The target is a DUF86 domain-containing protein from Bacteroidales: MRERNRDKGRLEDIVFYSNNVKTILDGVSYEDFVNDIRIYYSVMKNIEIIGEAANMLSKDFIETHTELPWKQIIGMRHVLVHGYAQVSNVDLWDTARNDIDPLCQRVLAYLNEIDWQKWIDN

The starting binder is a nanobody (VHH) of 118 residues: EVQLVESGGGLVQPGRSLTLSCAASGFTISRAKMGWYRQAPGKQRELVAAISYLMTSYADSVKGRFTISRDNAKNSIYLQMNSLRPEDTALYYCARLTADGGSVFDVWGQGTQVTVSS

Modelled complex:
């Protein structure tokens, strides 16, 4: 059972690792991204961690904060693996460039707007 | 090769609905940022709606009336246009977008005409 008292920390993790992705990709072209394994795998790992942090949110949080598509956010973990298939470089790039910043901004809004003591107390 | 083929346009009366389709080939749309642009006679092409893996966005003039969606199995996006107005008359194009809303491809489809008149 995922507990309410861990939800704030999970959101803070999403923000932290989202900021890592944005920092890593600052000034990075698609060609840089696919040709530097340090950039490529760092972005991949941060997105995986973001998806896992979302997966660890309480059921109550997910059900009461539907502005974000939590099923798809959790599914970002799977952009990286498809059975025997290669990771799609384009899919990873698209997720990192198009979705991480809007996700981060909404999660920051949650962190600033929610009365966390009241949330923990129920 | 990358292709985008729009369809579903037509002549409709004000207040009615249309659904536009855009079928993609040469790339997988599931994580792509895709959009619908429109160009009315004498006007610049404008971004109407966009969809990415997590997010949708709309021009202010269409919010609440238009809905963008994606069907990964058909590798297609759609634009549901409700409560159509004469000012929605335009040639509608789909495109794959950059993060800042520009087109990734130099090639646009032929577009599909939507005409809203009495």
């Amino acid at each position: 059972m995922r507990e309410r008292n861990r939800d704030k920390g999970r959101l803070e993790d999403i923000v932290f690792y989202s900021n890592n992705v944005k920092t890593i990709l600052d000034g990075v072209s698609y060609e840089d991204f696919v040709n530097d394994i340090r950039i490529y795998y760092s972005v991949m790992k941060n997105i995986e961690i973001i998806g896992e942090a979302a997966n660890m949110l309480s059921k109550d949080f997910i059900e009461t904060h539907t502005e974000l598509p939590w099923k798809q956010i959790i599914g970002m973990r799977h952009v990286l693996v498809h059975g025997y298939a290669q990771v799609s470089n384009v899919d990873l790039w698209d997720t990192a460039r198009n979705d991480i910043d809007p996700l981060c901004q909404r999660v920051l809004a949650y962190l600033n707007e929610i009365d966390w003591q009241k949330w923990i107390d129920n | 090769e990358v292709q985008l083929v729009e369809s579903g346009g037509g002549l409709v009366q004000p207040g009615r609905s249309l659904t536009l389709s855009c079928a993609a080939s040469g790339f997988t749309i599931s994580r792509a940022k895709m959009g619908w642009y429109r160009q009315a006679p004498g006007k610049q092409r404008e971004l109407v709606a966009a969809i990415s893996y997590l997010m949708t966005s709309y021009a202010d003039s269409v919010k609440g009336r238009f809905t963008i969606s994606r069907d990964n199995a058909k590798n297609s996006i759609y634009l549901q246009m409700n409560s159509l107005r004469p000012e929605d008359t335009a040639l509608y194009y789909c495109a794959r977008l950059t993060a800042d809303g520009g087109s990734v491809f130099d090639v646009w489809g032929q577009g599909t005409q939507v005409t809203v008149s009495s």

Residues are numbered sequentially along each chain, not by an antibody scheme. All structures here are computer models, and every effect on binding is predicted from them rather than measured.

The site is mostly helical. It combines a nonpolar patch, including target Pro69, Ile73, Met76, Pro102 and Leu103, with an acidic stretch formed by target Asp91, Asp94 and Asp99. The binder's CDR2 loop lays Tyr53, Leu54 and Met55 across the patch, while Ser52 and the backbone of Tyr53 and Leu54 hydrogen-bond to target Asp99. Binder Arg31 and Lys33, in CDR1, and Arg96, in CDR3, face the acidic stretch.

## Mutant 1: S52Y, Y53F

Variant S52Y/Y53F, modelled against the target, shows a large loss in affinity relative to the starting binder, which is the current lead. In the lead, Ser52 hydrogen-bonds to target Asp99, and Tyr53 to the backbone of target Gln72. The edits add bulk at 52 and remove the hydroxyl at 53, possibly disrupting both bonds. The mutant has no reliable pose, so its own contacts are unknown.

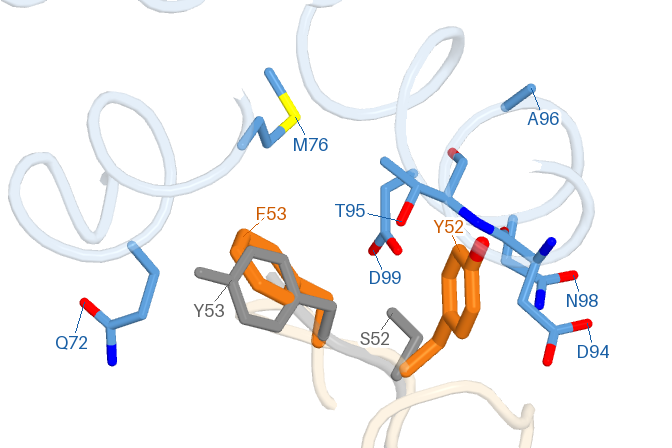
S52Y and Y53F overlaid on the lead's pose near target Gln72 and Asp99, with old side chains gray, new ones orange and target residues blue. Each close-up shows one of several predicted models, with close polar atoms joined by dashes; some don't hold up in repeat predictions, and the text doesn't count them.

## Mutant 2: K33N, Y53F

The K33N/Y53F variant is predicted to engage the target far less strongly than the current lead does. Binder Lys33 rests against target Asn98, and asparagine is shorter and uncharged. The Tyr53 hydroxyl also disappears again. No trustworthy complex emerges, and either edit could be responsible.

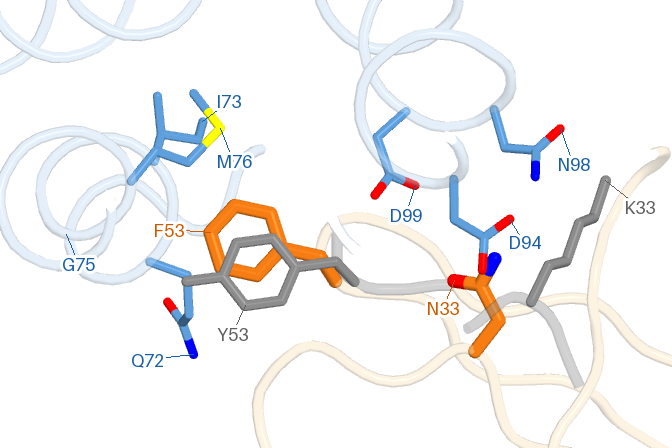
K33N and Y53F with target Gln72, Met76 and Asn98.

## Mutant 3: Y53T, L54N, T98S

Y53T/L54N/T98S is computed to be very unfavorable for binding. Binder Tyr53 covers target Gln72 and Met76, and binder Leu54 nestles among target Pro69, Ile73 and Leu103. Small polar replacements probably fill this patch poorly, although the mutant's placement is uncertain. Binder Thr98, in CDR3, has no lasting contact to lose.

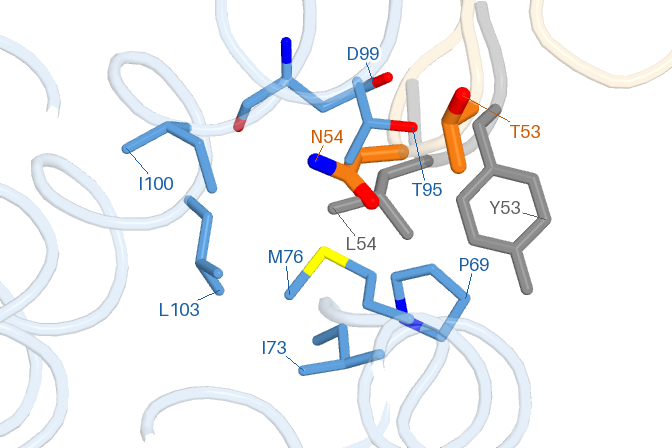
Y53T and L54N overlaid on the lead's pose near target Pro69, Ile73 and Met76.

## Mutant 4: R31S, K33L, S52L, A99Q

For R31S/K33L/S52L/A99Q, the prediction is a severe impairment, with no settled pose. Binder Arg31 hydrogen-bonds to target Thr95 and the Gly75 backbone, a span serine is unlikely to match. Leucine removes the charge at binder position 33 and the hydroxyl at 52, while binder Ala99 only grazes the target. The cost cannot be assigned to one edit.

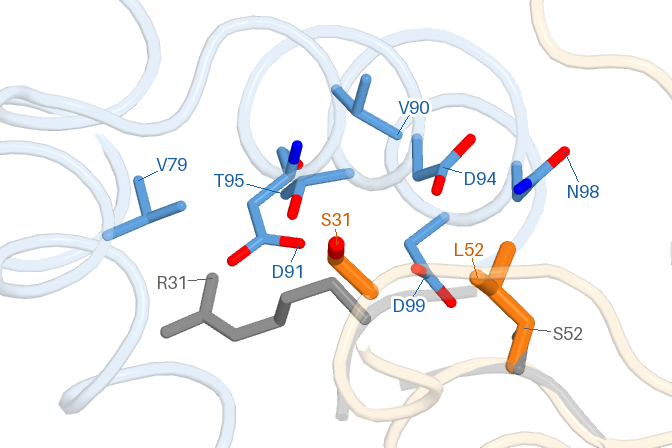
R31S and S52L overlaid on the lead's pose near target Asp91, Thr95 and Asp99.

## Mutant 5: S30K, R31Q, R96K

Variant S30K/R31Q/R96K shows a large loss in predicted affinity. In the lead, Ser30 is peripheral, Arg31 lies along target Asp91, and binder Arg96 forms a salt bridge with target Asp94. Neither glutamine nor lysine reproduces arginine's flat, hydrogen-bonding guanidinium group. That may matter, but the mutant cannot be placed well enough to tell.

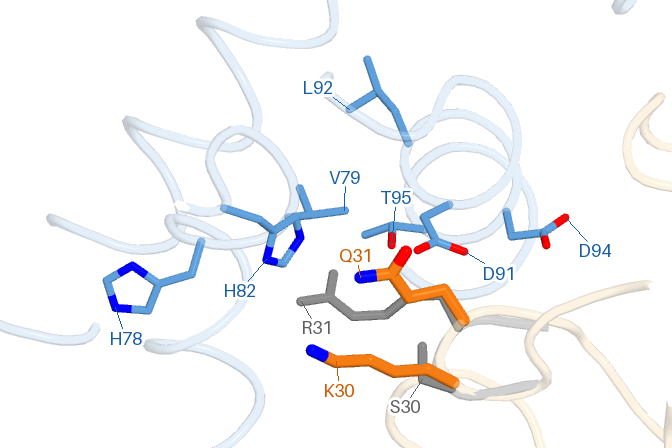
S30K and R31Q overlaid on the lead's pose near target Asp91 and Thr95.

## Mutant 6: S52D, L54N

The S52D/L54N variant is expected to engage the target much more weakly than the current lead, and it finds no clear binding position. Aspartate would put a negative charge beside target Asp99, where binder Ser52 makes a hydrogen bond. Asparagine would bring an amide into the nonpolar patch. Repulsion and lost packing are both plausible causes.

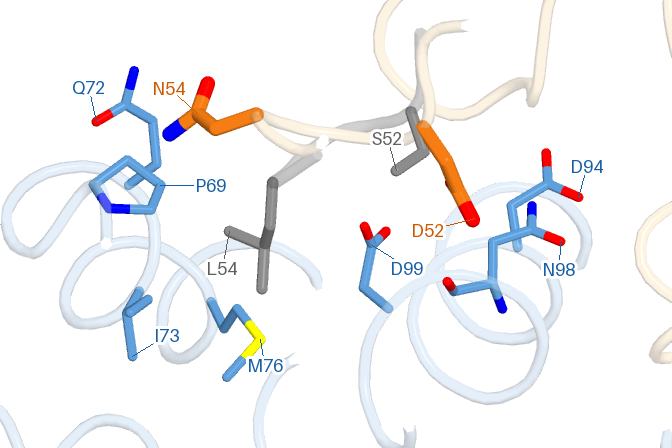
S52D and L54N overlaid on the lead's pose near target Ile73 and Asp99.

## Mutant 7: K33L, Y53V, M55G

K33L/Y53V/M55G is strongly unfavorable for predicted binding. Valine shrinks the side chain covering target Met76, glycine removes the one touching target Pro102, and leucine takes away the charge near target Asn98. CDR2 may be left with too little surface to bury, though no dependable pose confirms this.

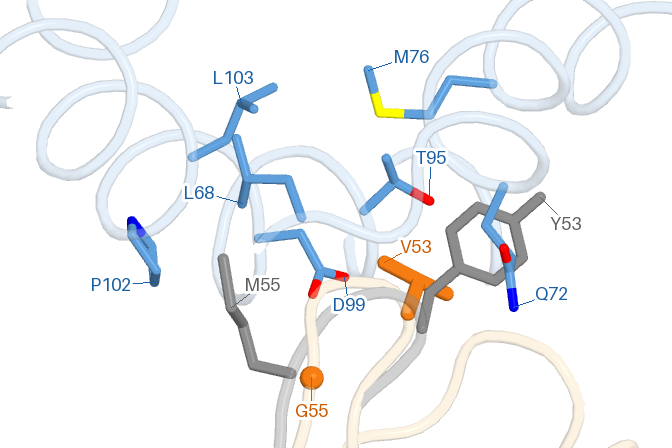
Y53V and M55G overlaid on the lead's pose near target Met76 and Pro102.

## Mutant 8: R31L, Y53Q

For R31L/Y53Q, modelling points to a major impairment and leaves the complex unresolved. Leucine cannot make the side-chain hydrogen bonds of binder Arg31. Glutamine can donate a hydrogen bond, but lacks the ring that binder Tyr53 presses against target Gln72 and Met76.

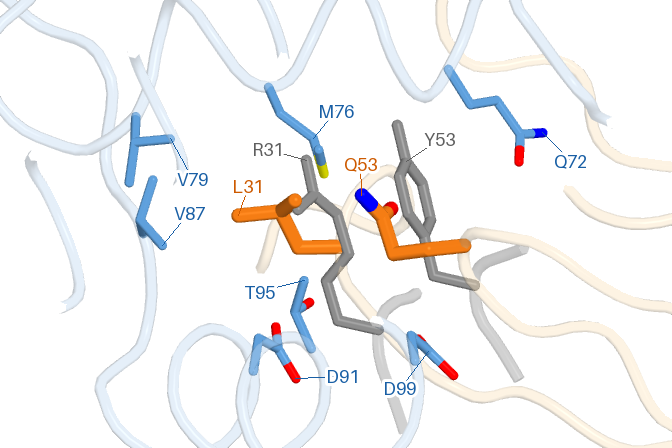
R31L and Y53Q with target Gln72, Met76, Asp91 and Thr95.

## Mutant 9: R31L, Y53E

Variant R31L/Y53E, modelled against the target, also loses a great deal of affinity. The same binder contacts are at stake, and again no convincing pose appears. Removing a positive charge while adding a negative one probably suits this acidic site poorly.

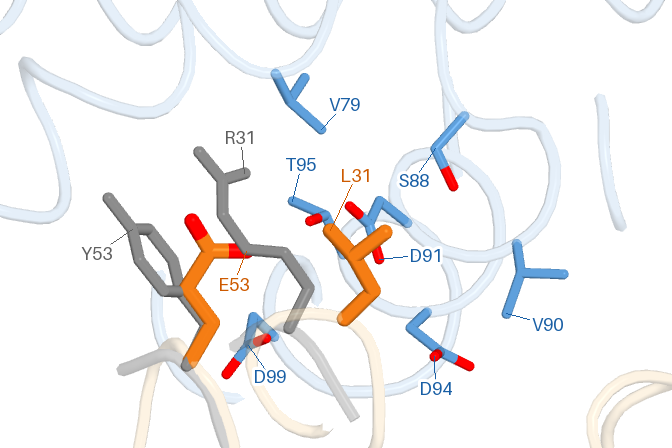
R31L and Y53E overlaid on the lead's pose near target Asp91, Asp94 and Asp99.

## Mutant 10: R31D, A32H, L54V

The R31D/A32H/L54V variant is predicted to bind far less strongly than the current lead, still the starting design. R31D reverses a charge beside target Asp91, and A32H enlarges a residue that just brushes target Asp94. Valine keeps binder position 54 nonpolar but shortens its reach. With the pose uncertain, each remains a possible cause.

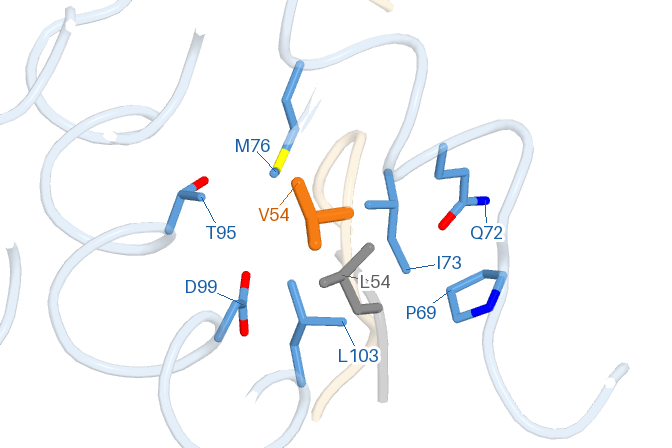
L54V with target Pro69, Ile73 and Leu103.

## Mutant 11: M55F, G101S

M55F/G101S is predicted to be highly favorable for binding, and this mutant becomes the current lead. Where binder Met55 meets only target Pro102, Phe55 also reaches target Leu68, Asp99 and Leu103. Binder position 101 makes no stable contact before or after, so the ring's broader packing is the likelier explanation, although the edits are not tested separately.

Elsewhere, binder Arg31, Lys33 and Ala99 gain packing against target Val87, Asp94 and Trp93, respectively. Binder Arg96 loses its salt bridge to target Asp94.

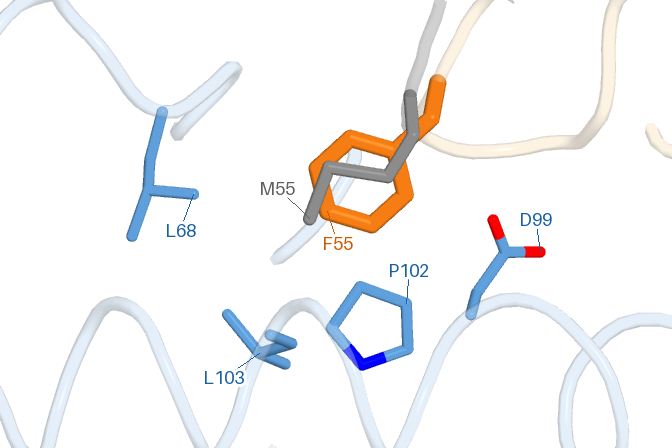
M55F with target Leu68, Asp99, Pro102 and Leu103.

## Mutant 12: K33R, T56K, A99Y

For K33R/T56K/A99Y, the prediction is an improvement, and all three edits are carried forward. The contacts at these positions do not explain it. Binder Arg33 touches target Asp94 and Asn98 more lightly than lysine does, and binder position 56 remains without a steady partner. Binder Tyr99, like the alanine it replaces, lies against target Trp93 and Arg97 and bonds through its backbone to target Asp94. Indirect effects may contribute, since binder Leu54 now reaches target Met76 and binder Thr98 meets target Val90.

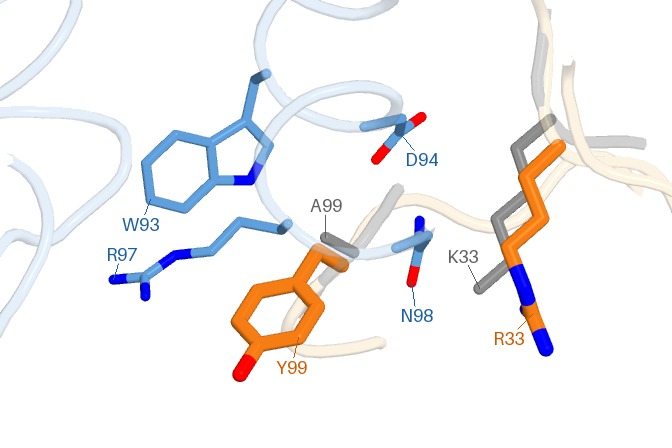
K33R and A99Y with target Trp93, Asp94, Arg97 and Asn98.

## Mutant 13: R31F, R33W, Y99A, F105L

Variant R31F/R33W/Y99A/F105L shows a steep drop in computed affinity and has no well-defined pose. Bulky aromatics replace both CDR1 arginines beside the acidic stretch. In CDR3, smaller residues replace binder Tyr99 and Phe105, the latter a packing partner of target Tyr30 and Val90. Lost charge, crowding and reduced packing could all contribute.

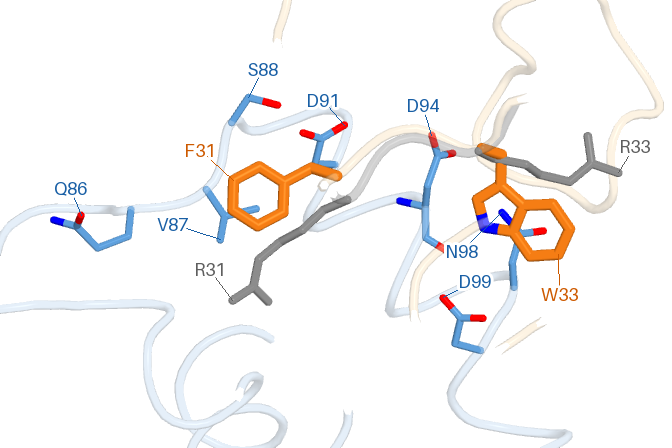
R31F and R33W overlaid on the lead's pose near target Val87, Asp91 and Asp94.

## Mutant 14: R31I, A32N, L54Y, Y99I

The R31I/A32N/L54Y/Y99I variant is expected to engage the target far more weakly than the current lead. Binder Leu54 is closely surrounded by the nonpolar patch, where tyrosine may not fit. The isoleucines replace side chains that contact target Gly75 and Trp93, while binder Ala32 is marginal. No reliable complex is available to separate these effects.

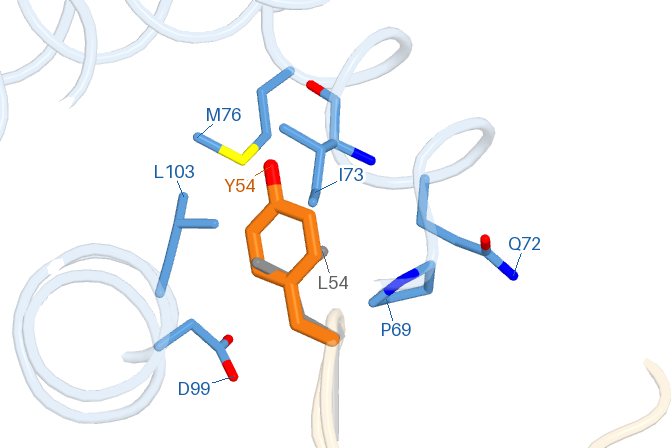
L54Y overlaid on the lead's pose near target Pro69, Ile73, Met76 and Leu103.

## Mutant 15: Y53F, Y99F

Y53F/Y99F is unfavorable for predicted binding, so the lead is unchanged. Each edit removes only a hydroxyl. Binder Phe53 keeps its packing against target Gln72 and Met76 but loses the hydrogen bond to the Gln72 backbone. Binder Phe99 stays against target Arg97 but stops packing with target Trp93, and its backbone bond moves from target Asp94 to Trp93. At least one hydroxyl appears useful, and the lost bond makes Tyr53 a reasonable candidate.

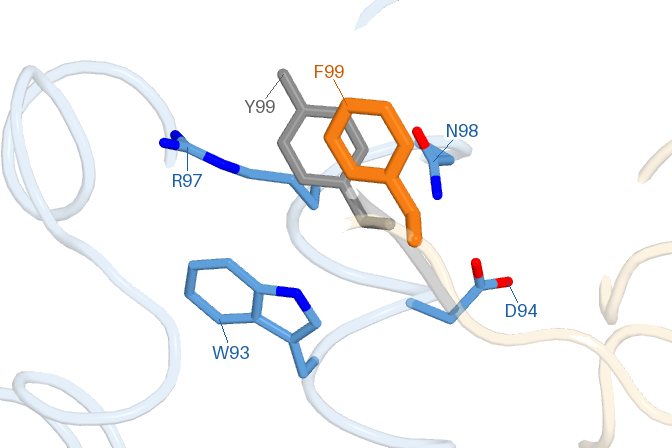
Y99F with target Trp93, Asp94 and Arg97.

## Mutant 16: R96Y, L97Q, Y99I

For R96Y/L97Q/Y99I, modelling indicates an impairment. In the current lead, Arg96 forms a salt bridge with target Asp91. Tyrosine gives this up, though it keeps contact with target Val90 and hydrogen-bonds to target Asp94. Binder Gln97 and Ile99 find no steady partners, and binder Thr98 and Phe105 lose target Val90 and Tyr30, respectively. CDR3 seems to loosen, and new hydrogen bonds from CDR1 to target Asp91 apparently do not compensate.

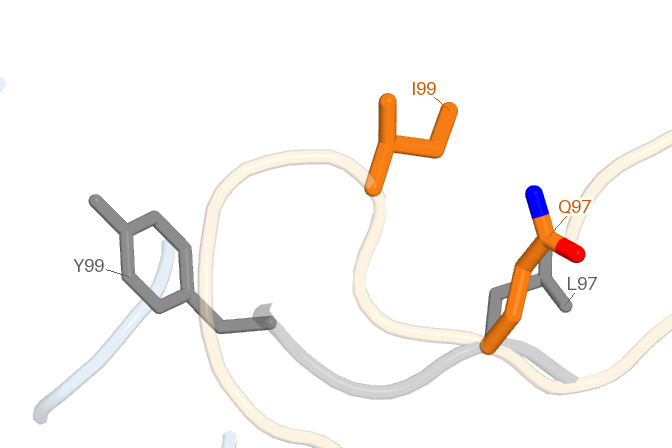
L97Q and Y99I, with the earlier binder overlaid on the mutant's pose.

## Mutant 17: S30K, R31M, D100L, D106T

Variant S30K/R31M/D100L/D106T gains predicted affinity and becomes the current lead. Binder Met31 gives up arginine's bond to the target Gly75 backbone and settles against target Val87, Leu92 and Thr95. Binder Leu100 reaches target Tyr30, whereas aspartate has no stable partner. Binder positions 30 and 106 remain without firm contacts, but the higher net positive charge may suit the acidic site.

Binder Arg33 now forms salt bridges with target Asp94 and Asp99, and binder Arg96 adds a hydrogen bond to target Ser88. In exchange, binder Leu54 leaves target Met76, and binder Tyr99 loses its packing with target Trp93 and its bond to Asp94. No single edit can take the credit.

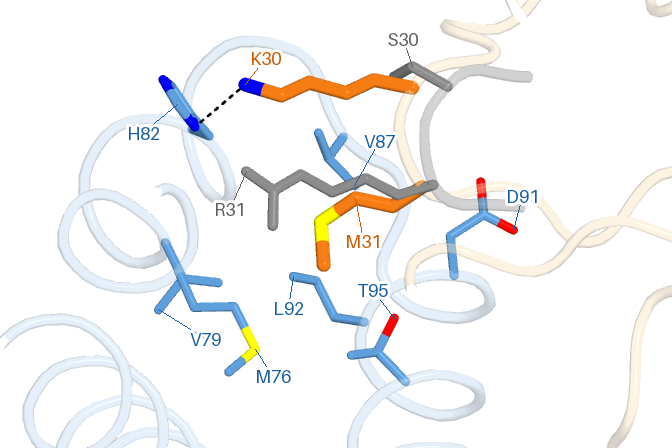
S30K and R31M with target Val87, Leu92 and Thr95.

## Mutant 18: R96T, Y99T

The R96T/Y99T variant is predicted to engage the target far less strongly than the current lead. Binder Thr96 loses arginine's links to target Ser88 and Asp91, while binder Thr99 keeps the lead's backbone bond to target Trp93. This suggests position 96 matters more. Binder Arg33 also loses its salt bridge to target Asp94, and binder Met31 shifts from target Leu92 to Asp91.

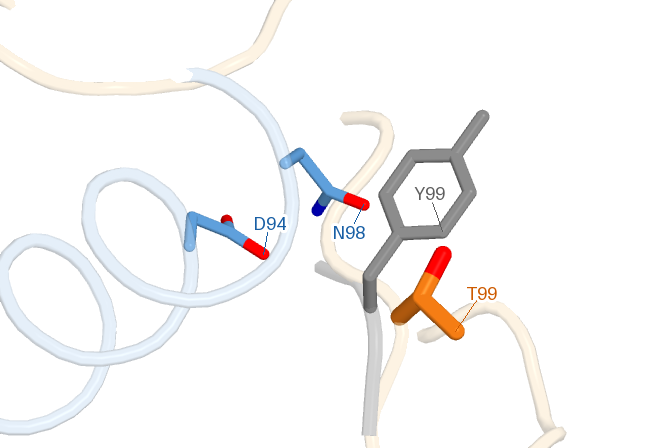
Y99T with target Asp94 and Asn98.

## What the predictions favor

The best design overall is mutant 17: EVQLVESGGGLVQPGRSLTLSCAASGFTIKMARMGWYRQAPGKQRELVAAISYLFKSYADSVKGRFTISRDNAKNSIYLQMNSLRPEDTALYYCARLTYLSGSVFTVWGQGTQVTVSS

It carries S30K, R31M, K33R, M55F, T56K, A99Y, D100L, G101S and D106T. Its interface is modelled with confidence, and its predicted binding is far better than that of the starting design.

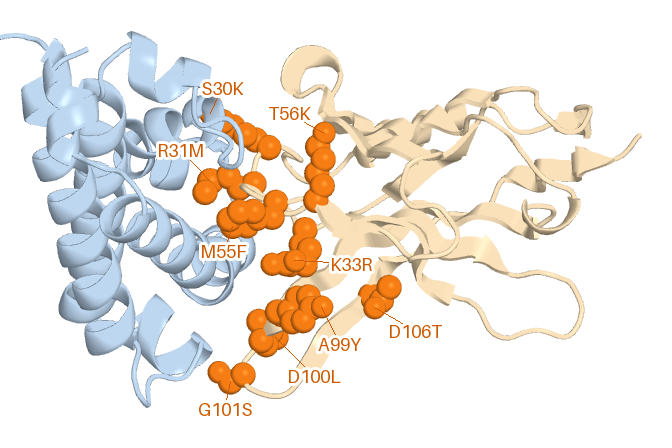
The final complex, with the target pale blue, the binder pale orange and side chains that differ from the start as orange spheres.

Every mutant combines edits, so preferences at single positions are inferences. The predictions favor a CDR2 that hydrogen-bonds to target Asp99 and covers the neighboring nonpolar patch. That means a small hydroxyl at binder position 52, tyrosine at 53, leucine at 54 and an aromatic ring at 55.

Along the acidic stretch, they favor arginine at binder positions 33 and 96, pairing with target Asp91, Asp94 and Asp99. Leucine at binder position 100 adds packing against target Tyr30, and tyrosine is retained at binder position 99, though its final contact is through the backbone. Flexible methionine suits binder position 31, but nonpolar character may not be enough, since leucine, isoleucine and phenylalanine there appear only in mutants predicted to bind much worse.

The predictions argue against bulk or negative charge at binder position 52, against smaller or acidic residues at 53, against altering the size or polarity of Leu54, and against removing the positive charges at 33 and 96.